The nanobody in this story covers a mixed patch of TusD, a sulfurtransferase complex subunit from Colwelliaceae: a largely greasy helix, a neighboring strand, and a rim bearing positive charges. All effects on binding are estimated from modeled structures, and none has been tested at the bench.

Target: MSVYTLVVTTPPHQNNTATALEFAQATLAAGHTINGIFFYRDGVLNASKLTAMPSDELQAISAFVKLNEDHQVPLHLCITAGEKRGLTDDQQTMNIHSAFTVSGLGEMVELSTNADKVIQL

Starting nanobody: QVQLQESGGGLVQPGGSLRLSCAASGDIFRILVRGWYRQSPGKQRELVATIDNDDNTDHVYSVKGRFTISRENAKNAWYLQMNSLKPEDTGVYYCHALVIGYSISWGQGTQVTVSS

Backbone model:
Amino acid sequence: MSVYTLVVTTPPHQNNTATALEFAQATLAAGHTINGIFFYRDGVLNASKLTAMPSDELQAISAFVKLNEDHQVPLHLCITAGEKRGLTDDQQTMNIHSAFTVSGLGEMVELSTNADKVIQL
Amino acid sequence: QVQLQESGGGLVQPGGSLRLSCAASGDIFRILVRGWYRQSPGKQRELVATIDNDDNTDHVYSVKGRFTISRENAKNAWYLQMNSLKPEDTGVYYCHALVIGYSISWGQGTQVTVSS
């Protein structure tokens, strides 16, 4: 059993995001734990309530939320990356799904300190 | 693996300054985040400052405005400029690197003592 921190850098419409979800699901099914997923750079777009994916495509945001709900996997959104992409401002996080926690770069480091492996997807 | 070596610690009076340096060698191209932790006697290790490959920084609240993290890619090095030092800044300072595929690499630590 190992503790993983995942760093997701791709938006919901890219194939690597599907790979990240498959990796997370397989990791949990194998009896490992994920102490957090840190959404970094373009990965912050996975937290946007404004994203509308066609119903026949991967529903990445719902899939990440389900990991949080079913397995208690914390979802951390990089505050700087969110601000640079117009998802957050200092006063409001209205465009961010409530399952995500807005966090600084220091939280990625803290998660990694308590993990056996850090995987960037 | 990545090997890290700190330098620049020492004894300084309150209000003084120090600059810590961290030199990295080994698998340096997989480093995602660089930074500094500190540990005071009898206390838990705490994150002091971080910097990523895009030069975004984060500092613990108690050092904001006094400490500045920076990096120099050509030397595979990063720095902590510590100004307006206080006795509560006393501790062992560790540089660290978050390496893709691993959790964290640590240096051996450098002592910073702020005292009259």
């Amino acid at each position: 059993m190992s503790v993983y921190t995942l760093v997701v850098t791709t938006p919901p419409h890219q194939n690597n995001t599907a790979t990240a979800l498959e990796f997370a699901q397989a990791t949990l099914a194998a009896g490992h734990t994920i102490n957090g997923i840190f959404f970094y750079r373009d990965g912050v777009l996975n937290a946007s309530k404004l994203t509308a994916m066609p119903s026949d495509e991967l529903q990445a945001i719902s899939a990440f939320v389900k990991l949080n709900e079913d397995h208690q996997v914390p979802l951390h959104l990089c505050i700087t990356a969110g601000e640079k992409r117009g998802l957050t401002d200092d006063q409001q996080t209205m465009n961010i799904h409530s399952a995500f926690t807005v966090s600084g770069l220091g939280e990625m480091v803290e998660l990694s300190t308590n993990a056996d492996k850090v995987i960037q997807l | 693996q990545v090997q890290l070596q700190e330098s620049g610690g020492g004894l300084v009076q309150p209000g003084g300054s120090l600059r810590l340096s961290c030199a990295a060698s080994g698998d340096i191209f997989r480093i995602l985040v660089r930074g500094w932790y500190r540990q005071s006697p009898g206390k838990q290790r705490e994150l002091v400052a971080t910097i990523d490959n895009d030069d975004n920084t984060d500092h613990v609240y108690s050092v904001k405005g006094r400490f500045t993290i920076s990096r120099e890619n050509a030397k595979n090095a990063w720095y902590l400029q510590m100004n307006s030092l206080k006795p509560e800044d006393t501790g062992v300072y560790y540089c660290h690197a978050l390496v893709i595929g691993y959790s964290i690499s640590w240096g051996q630590g450098t002592q910073v003592t702020v005292s009259s």

Numbering runs sequentially along each chain, without an antibody scheme. Each round makes replacements in the parent, the best design so far.

True or false: L98D would cost the binder some binding. True, the model predicts a loss. The binder's Leu98, in CDR3, nestles against the target's Met108, Ser112 and Val118. Aspartate offers only a hydrogen bond to Ser112, probably poor compensation for putting a charge among greasy neighbors.

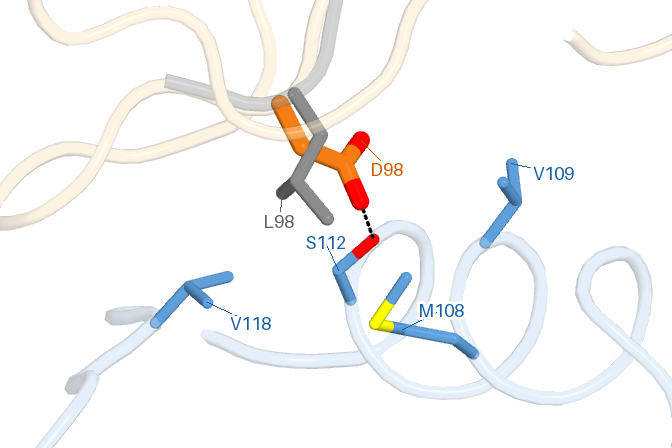
L98D near the target's Met108, Ser112 and Val118, with the old side chain gray, the new one orange and target residues blue. These views use one predicted model apiece and draw its polar contacts as dashes; the discussion ignores those that don't recur across predictions.

Could L32F+D52N+N53Q+Y102M weaken the interaction? Yes, it likely weakens it greatly. In the parent, Asp52 of CDR2 hydrogen-bonds to the target's Tyr40, Tyr102 pairs its backbone with the target's Val118, and Leu32 and Asn53 only graze the surface. The variant has no reliable pose, and no single replacement can be blamed.

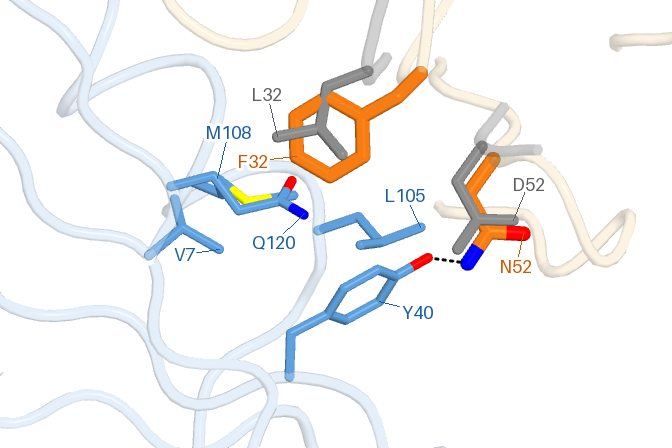
L32F and D52N near the target's Tyr40, Leu105 and Met108.

Would dropping D52Y from the panel mean missing a better binder? No, predicted binding falls sharply. The binder's Asp52 lies against the target's Tyr40 and Leu105, and this replacement alone leaves the model unable to place the nanobody convincingly. The site seems to need aspartate's compact shape, its hydrogen bond, or both.

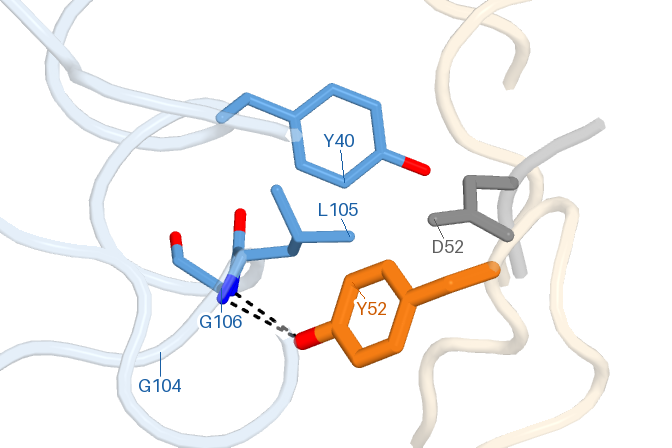
D52Y beside the target's Tyr40 and Leu105.

Does the N56D variant bind less well than the parent? No, just as well in the model. At this CDR2 position, a hydrogen bond to the target's Lys84 becomes a salt bridge, and contact with its Thr80 appears. Competition from water may limit what the charge pair is worth.

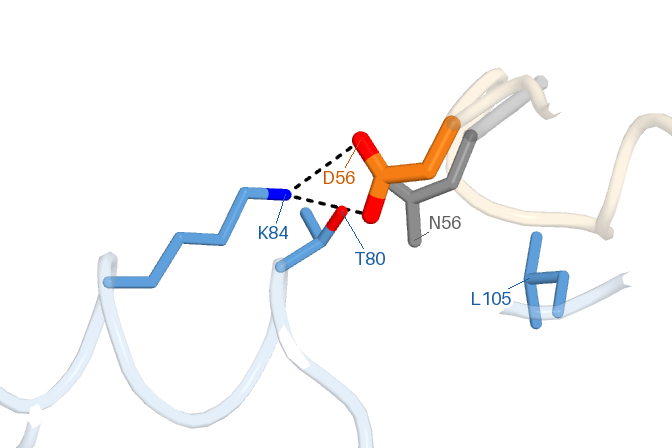
N56D with the target's Thr80 and Lys84.

Should I expect I104L to boost binding? No, expect little change. The binder's Ile104, in CDR3, rests on the target's Ser112 and Thr113. Leucine keeps only Thr113, which apparently suffices, and the starting design remains the parent.

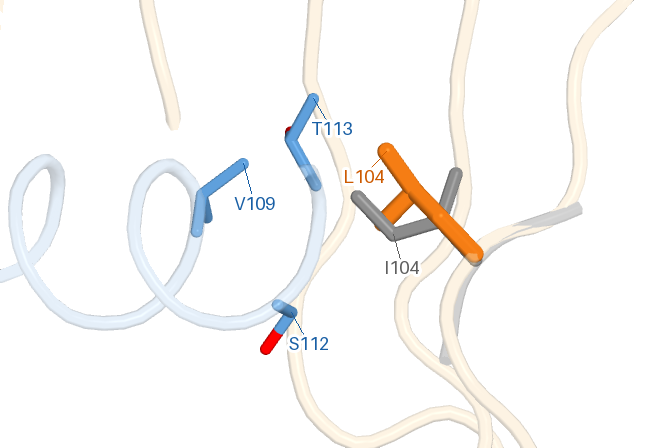
I104L beside the target's Ser112 and Thr113.

True or false: L98F would cost the binder some binding. True, according to the prediction. Where leucine fits against the target's Met108, Ser112 and Val118, phenylalanine yields no dependable pose. Being hydrophobic is evidently not enough, and the ring may be too bulky.

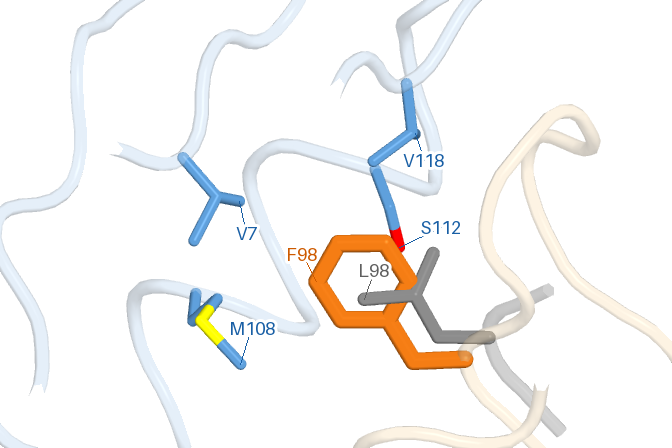
L98F among the target's Met108, Ser112 and Val118.

Could L32I+V33N+N56G+Y102F weaken the interaction? Yes, it likely does. The binder's Phe102 gains packing on the target's Val7, Tyr40, Met108 and Gln120, but the pose shifts and the backbone bond to Val118 disappears. In CDR1, Ile32 stays peripheral while Asn33 trades the target's Met108 and Val109 for Leu105. Gly56 lets go of the target's Lys84, and hydrogen bonds to its Tyr40 and Thr113 also vanish, so the losses plausibly outweigh the new packing.

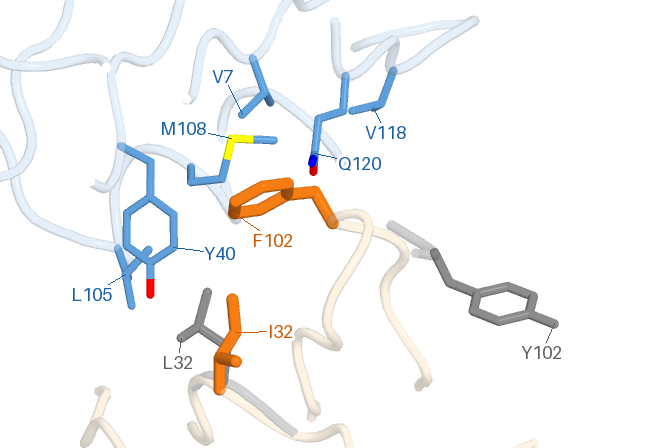
Y102F and L32I near the target's Val7, Tyr40, Met108 and Gln120, with the old binder laid onto the new pose.

Would skipping L32I+T50I+H96Y+Y102V mean missing a better binder? No, its predicted binding is about the same. The binder's Ile50 and Tyr96 still touch the target's Val109, and Ile32 remains marginal. Val102 keeps the bond to the target's Val118, which needs only backbone atoms. A few contacts slip elsewhere, including the framework hydrogen bond from Tyr37 to the target's Glu110, at no evident net cost.

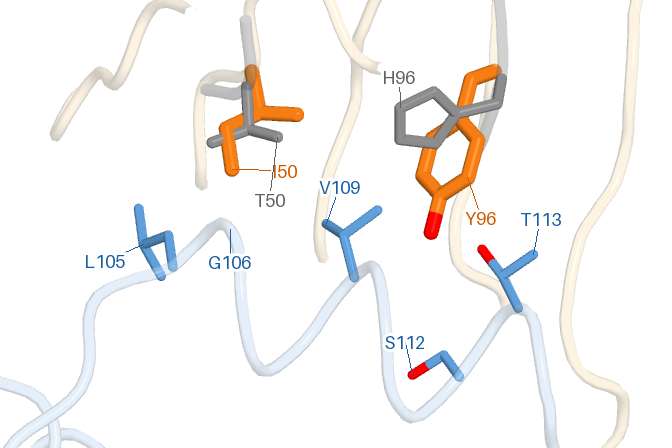
T50I and H96Y near the target's Leu105 and Val109.

Does L98V+Y102N bind less well than the parent? No, it is predicted to bind better, and it becomes the parent. The binder's Val98 keeps the target's Ser112 and Val118 while exchanging Met108 for Val109, and Asn102 preserves the backbone pairing. The shorter valine may fit more comfortably, but the replacements arrive together and some packing is lost elsewhere, so the cause is uncertain.

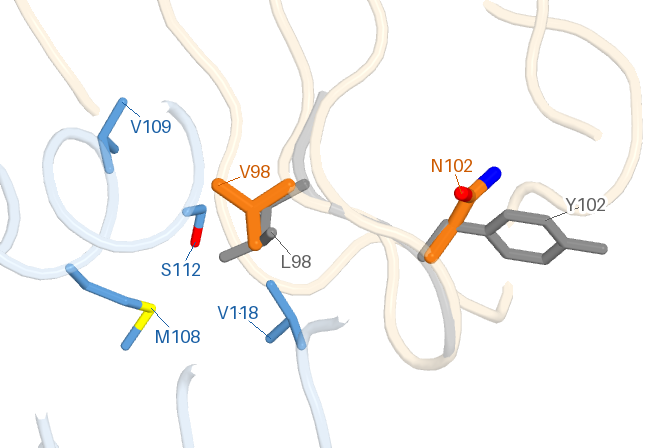
L98V and Y102N with the target's Val109, Ser112 and Val118.

Should I expect D52R+D54K to boost binding? No, expect a steep decline. Both CDR2 aspartates turn positive, giving up the side chains that hydrogen-bond to the target's Tyr40 and form a salt bridge with its Arg41. No credible pose emerges. Repulsion from Arg41 is plausible, though losing Asp52 might be enough.

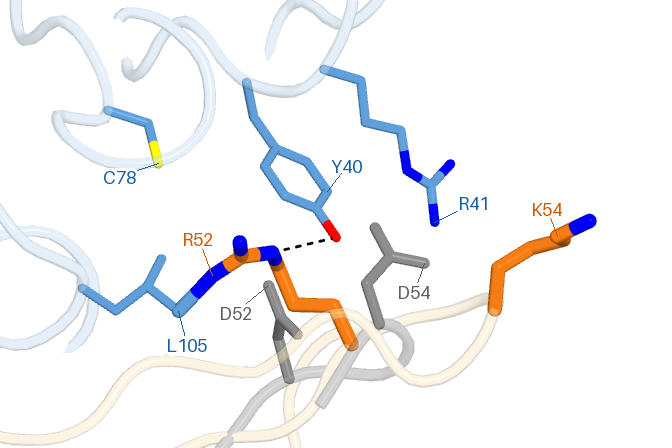
D52R and D54K near the target's Tyr40 and Arg41.

True or false: D52I+T57V+G101I+S103H would cost the binder some binding. True, and the predicted loss is large, with no settled pose. The parent's Thr57 and Ser103 touch the target only lightly, while Gly101 bonds to its Val118 backbone. Isoleucine might crowd that pairing, but the removal of Asp52 is again a suspect.

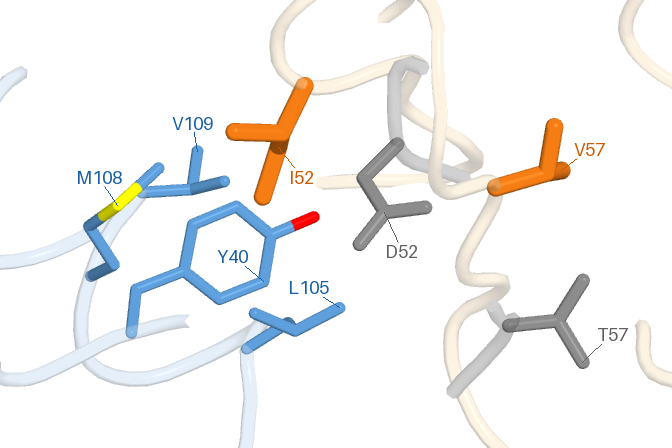
D52I and T57V near the target's Tyr40 and Leu105.

Could T50Y weaken the interaction? Yes, it likely does. The parent's Thr50, in CDR2, just brushes the target's helix. Tyrosine presses on Leu105 and Gly106 there and hydrogen-bonds to the Gly106 backbone, while the binder's Asp58 loses its own bond to that residue. Despite the added contact, the large ring may disturb a better arrangement.

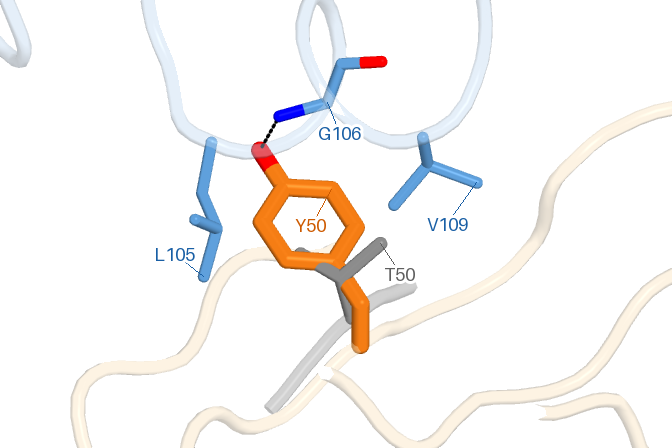
T50Y against the target's Leu105, Gly106 and Val109.

Would leaving out I28V+V33A+N56D+N102Y mean missing a better binder? Yes, keep it: predicted binding improves, making this the parent. The binder's Asp56 forms a salt bridge with the target's Lys84, and the smaller Ala33 eases off the helix while Thr50 settles onto the target's Leu105 and Val109. Val28 makes no lasting contact, and the restored Tyr102 keeps the backbone bond. N56D alone changed little earlier, so the credit stays with the combination.

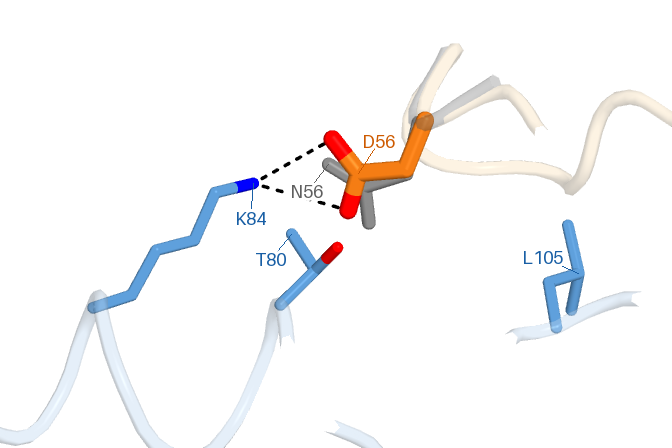
N56D beside the target's Thr80, Lys84 and Leu105.

Does V28I+F29S+A33V+V98L bind less well than the parent? Yes, far less well in the model. The binder's Val33 and Leu98 reach the target's Val109 and Met108, respectively, but Tyr37 loses its hydrogen bond to the target's Thr113, and Leu47 and Thr50 lose packing. Positions 28 and 29 stay clear of the target, though removing Phe29 might unsettle CDR1. The contacts don't account for so large a drop.

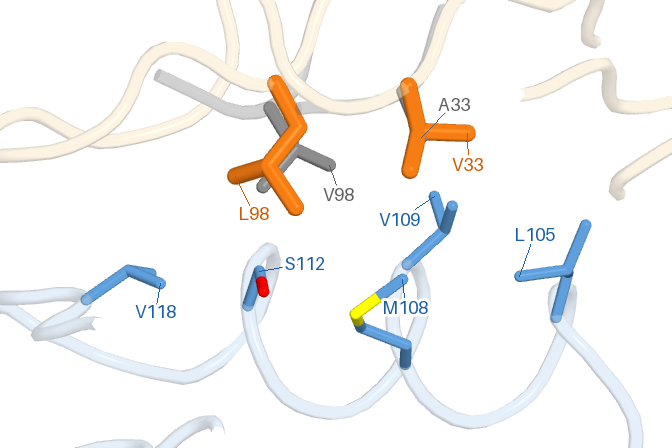
V98L and A33V near the target's Met108, Val109 and Val118.

Should I expect I104V to boost binding? Yes, a boost is likely, and this becomes the parent. The binder's Ile104 touches only the target's Thr113 in this background, whereas valine also reaches Ser112. The framework's Tyr37 and Trp106 now pack against Thr113 too. Trimming one carbon appears to let the surfaces close, something the equally large leucine would not offer.

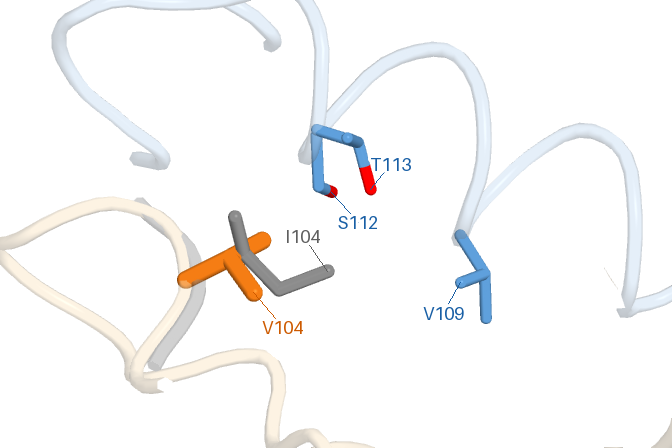
I104V against the target's Ser112 and Thr113.

True or false: D56N+V98L would cost the binder some binding. True, a loss is predicted. The binder's Asn56 gives up the salt bridge to the target's Lys84, and Leu98 loses touch with its Val118. Ser103 gains a hydrogen bond to the target's Ala115 backbone, but Leu32 and Val104 shed packing. Either reversal could be responsible.

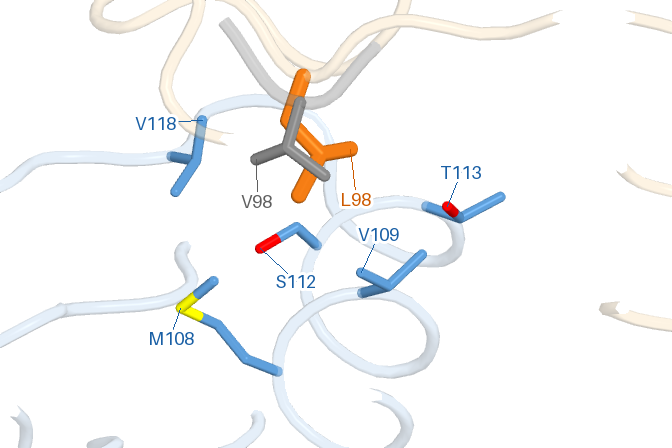
V98L near the target's Val109, Ser112 and Val118.

Could D58Y weaken the interaction? Unlikely; it should stay similar, and the parent stands. The binder's Asp58, in CDR2, hydrogen-bonds to the backbone of the target's Leu105 and Gly106. Tyrosine keeps only the packing on Gly106, so those bonds look dispensable here.

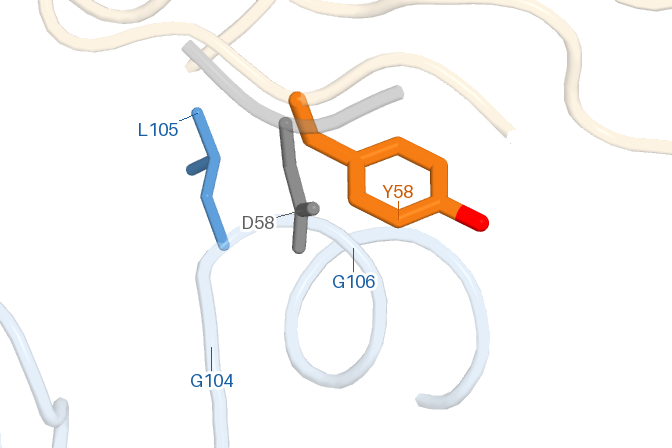
D58Y beside the target's Leu105 and Gly106.

The best design carries I28V+V33A+N56D+L98V+I104V relative to the start. It is predicted to bind far better, with a confidently modeled interface.

Final nanobody: QVQLQESGGGLVQPGGSLRLSCAASGDVFRILARGWYRQSPGKQRELVATIDNDDDTDHVYSVKGRFTISRENAKNAWYLQMNSLKPEDTGVYYCHAVVIGYSVSWGQGTQVTVSS

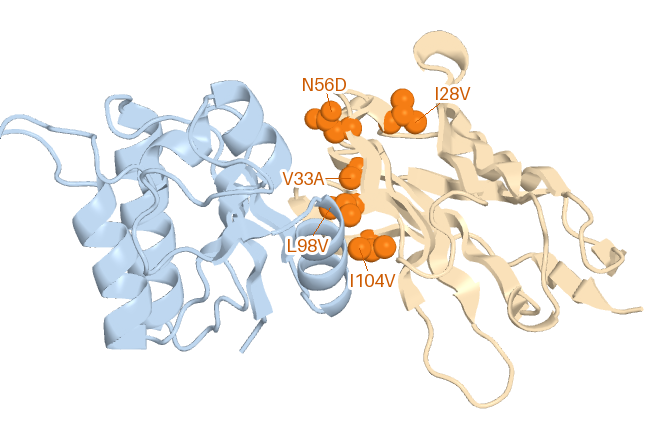
The final complex, with the target pale blue, the binder pale orange and side chains that differ from the start as orange spheres.

So what does this target want? Along its helix, from Leu105 to Thr113, the predictions favor compact side chains on the binder: valine at 104, valine at 98 and alanine at 33, though the last two are supported only in combinations. The binder's Tyr37 adds hydrogen bonds to the target's Glu110 and Thr113. Binder positions 101 and 102 pair through their backbones with the target's Val118, and 102 accepts several side chains.

At the rim, the predictions favor keeping the binder's Asp52 against the target's Tyr40, since every variant that replaces it loses its pose. The binder's Asp54 and Asp56 complement the target's Arg41 and Lys84, although the charge at 56 does little alone. They disfavor positive charges at 52 and 54 together, aspartate or phenylalanine at 98, and tyrosine at 50 or 52.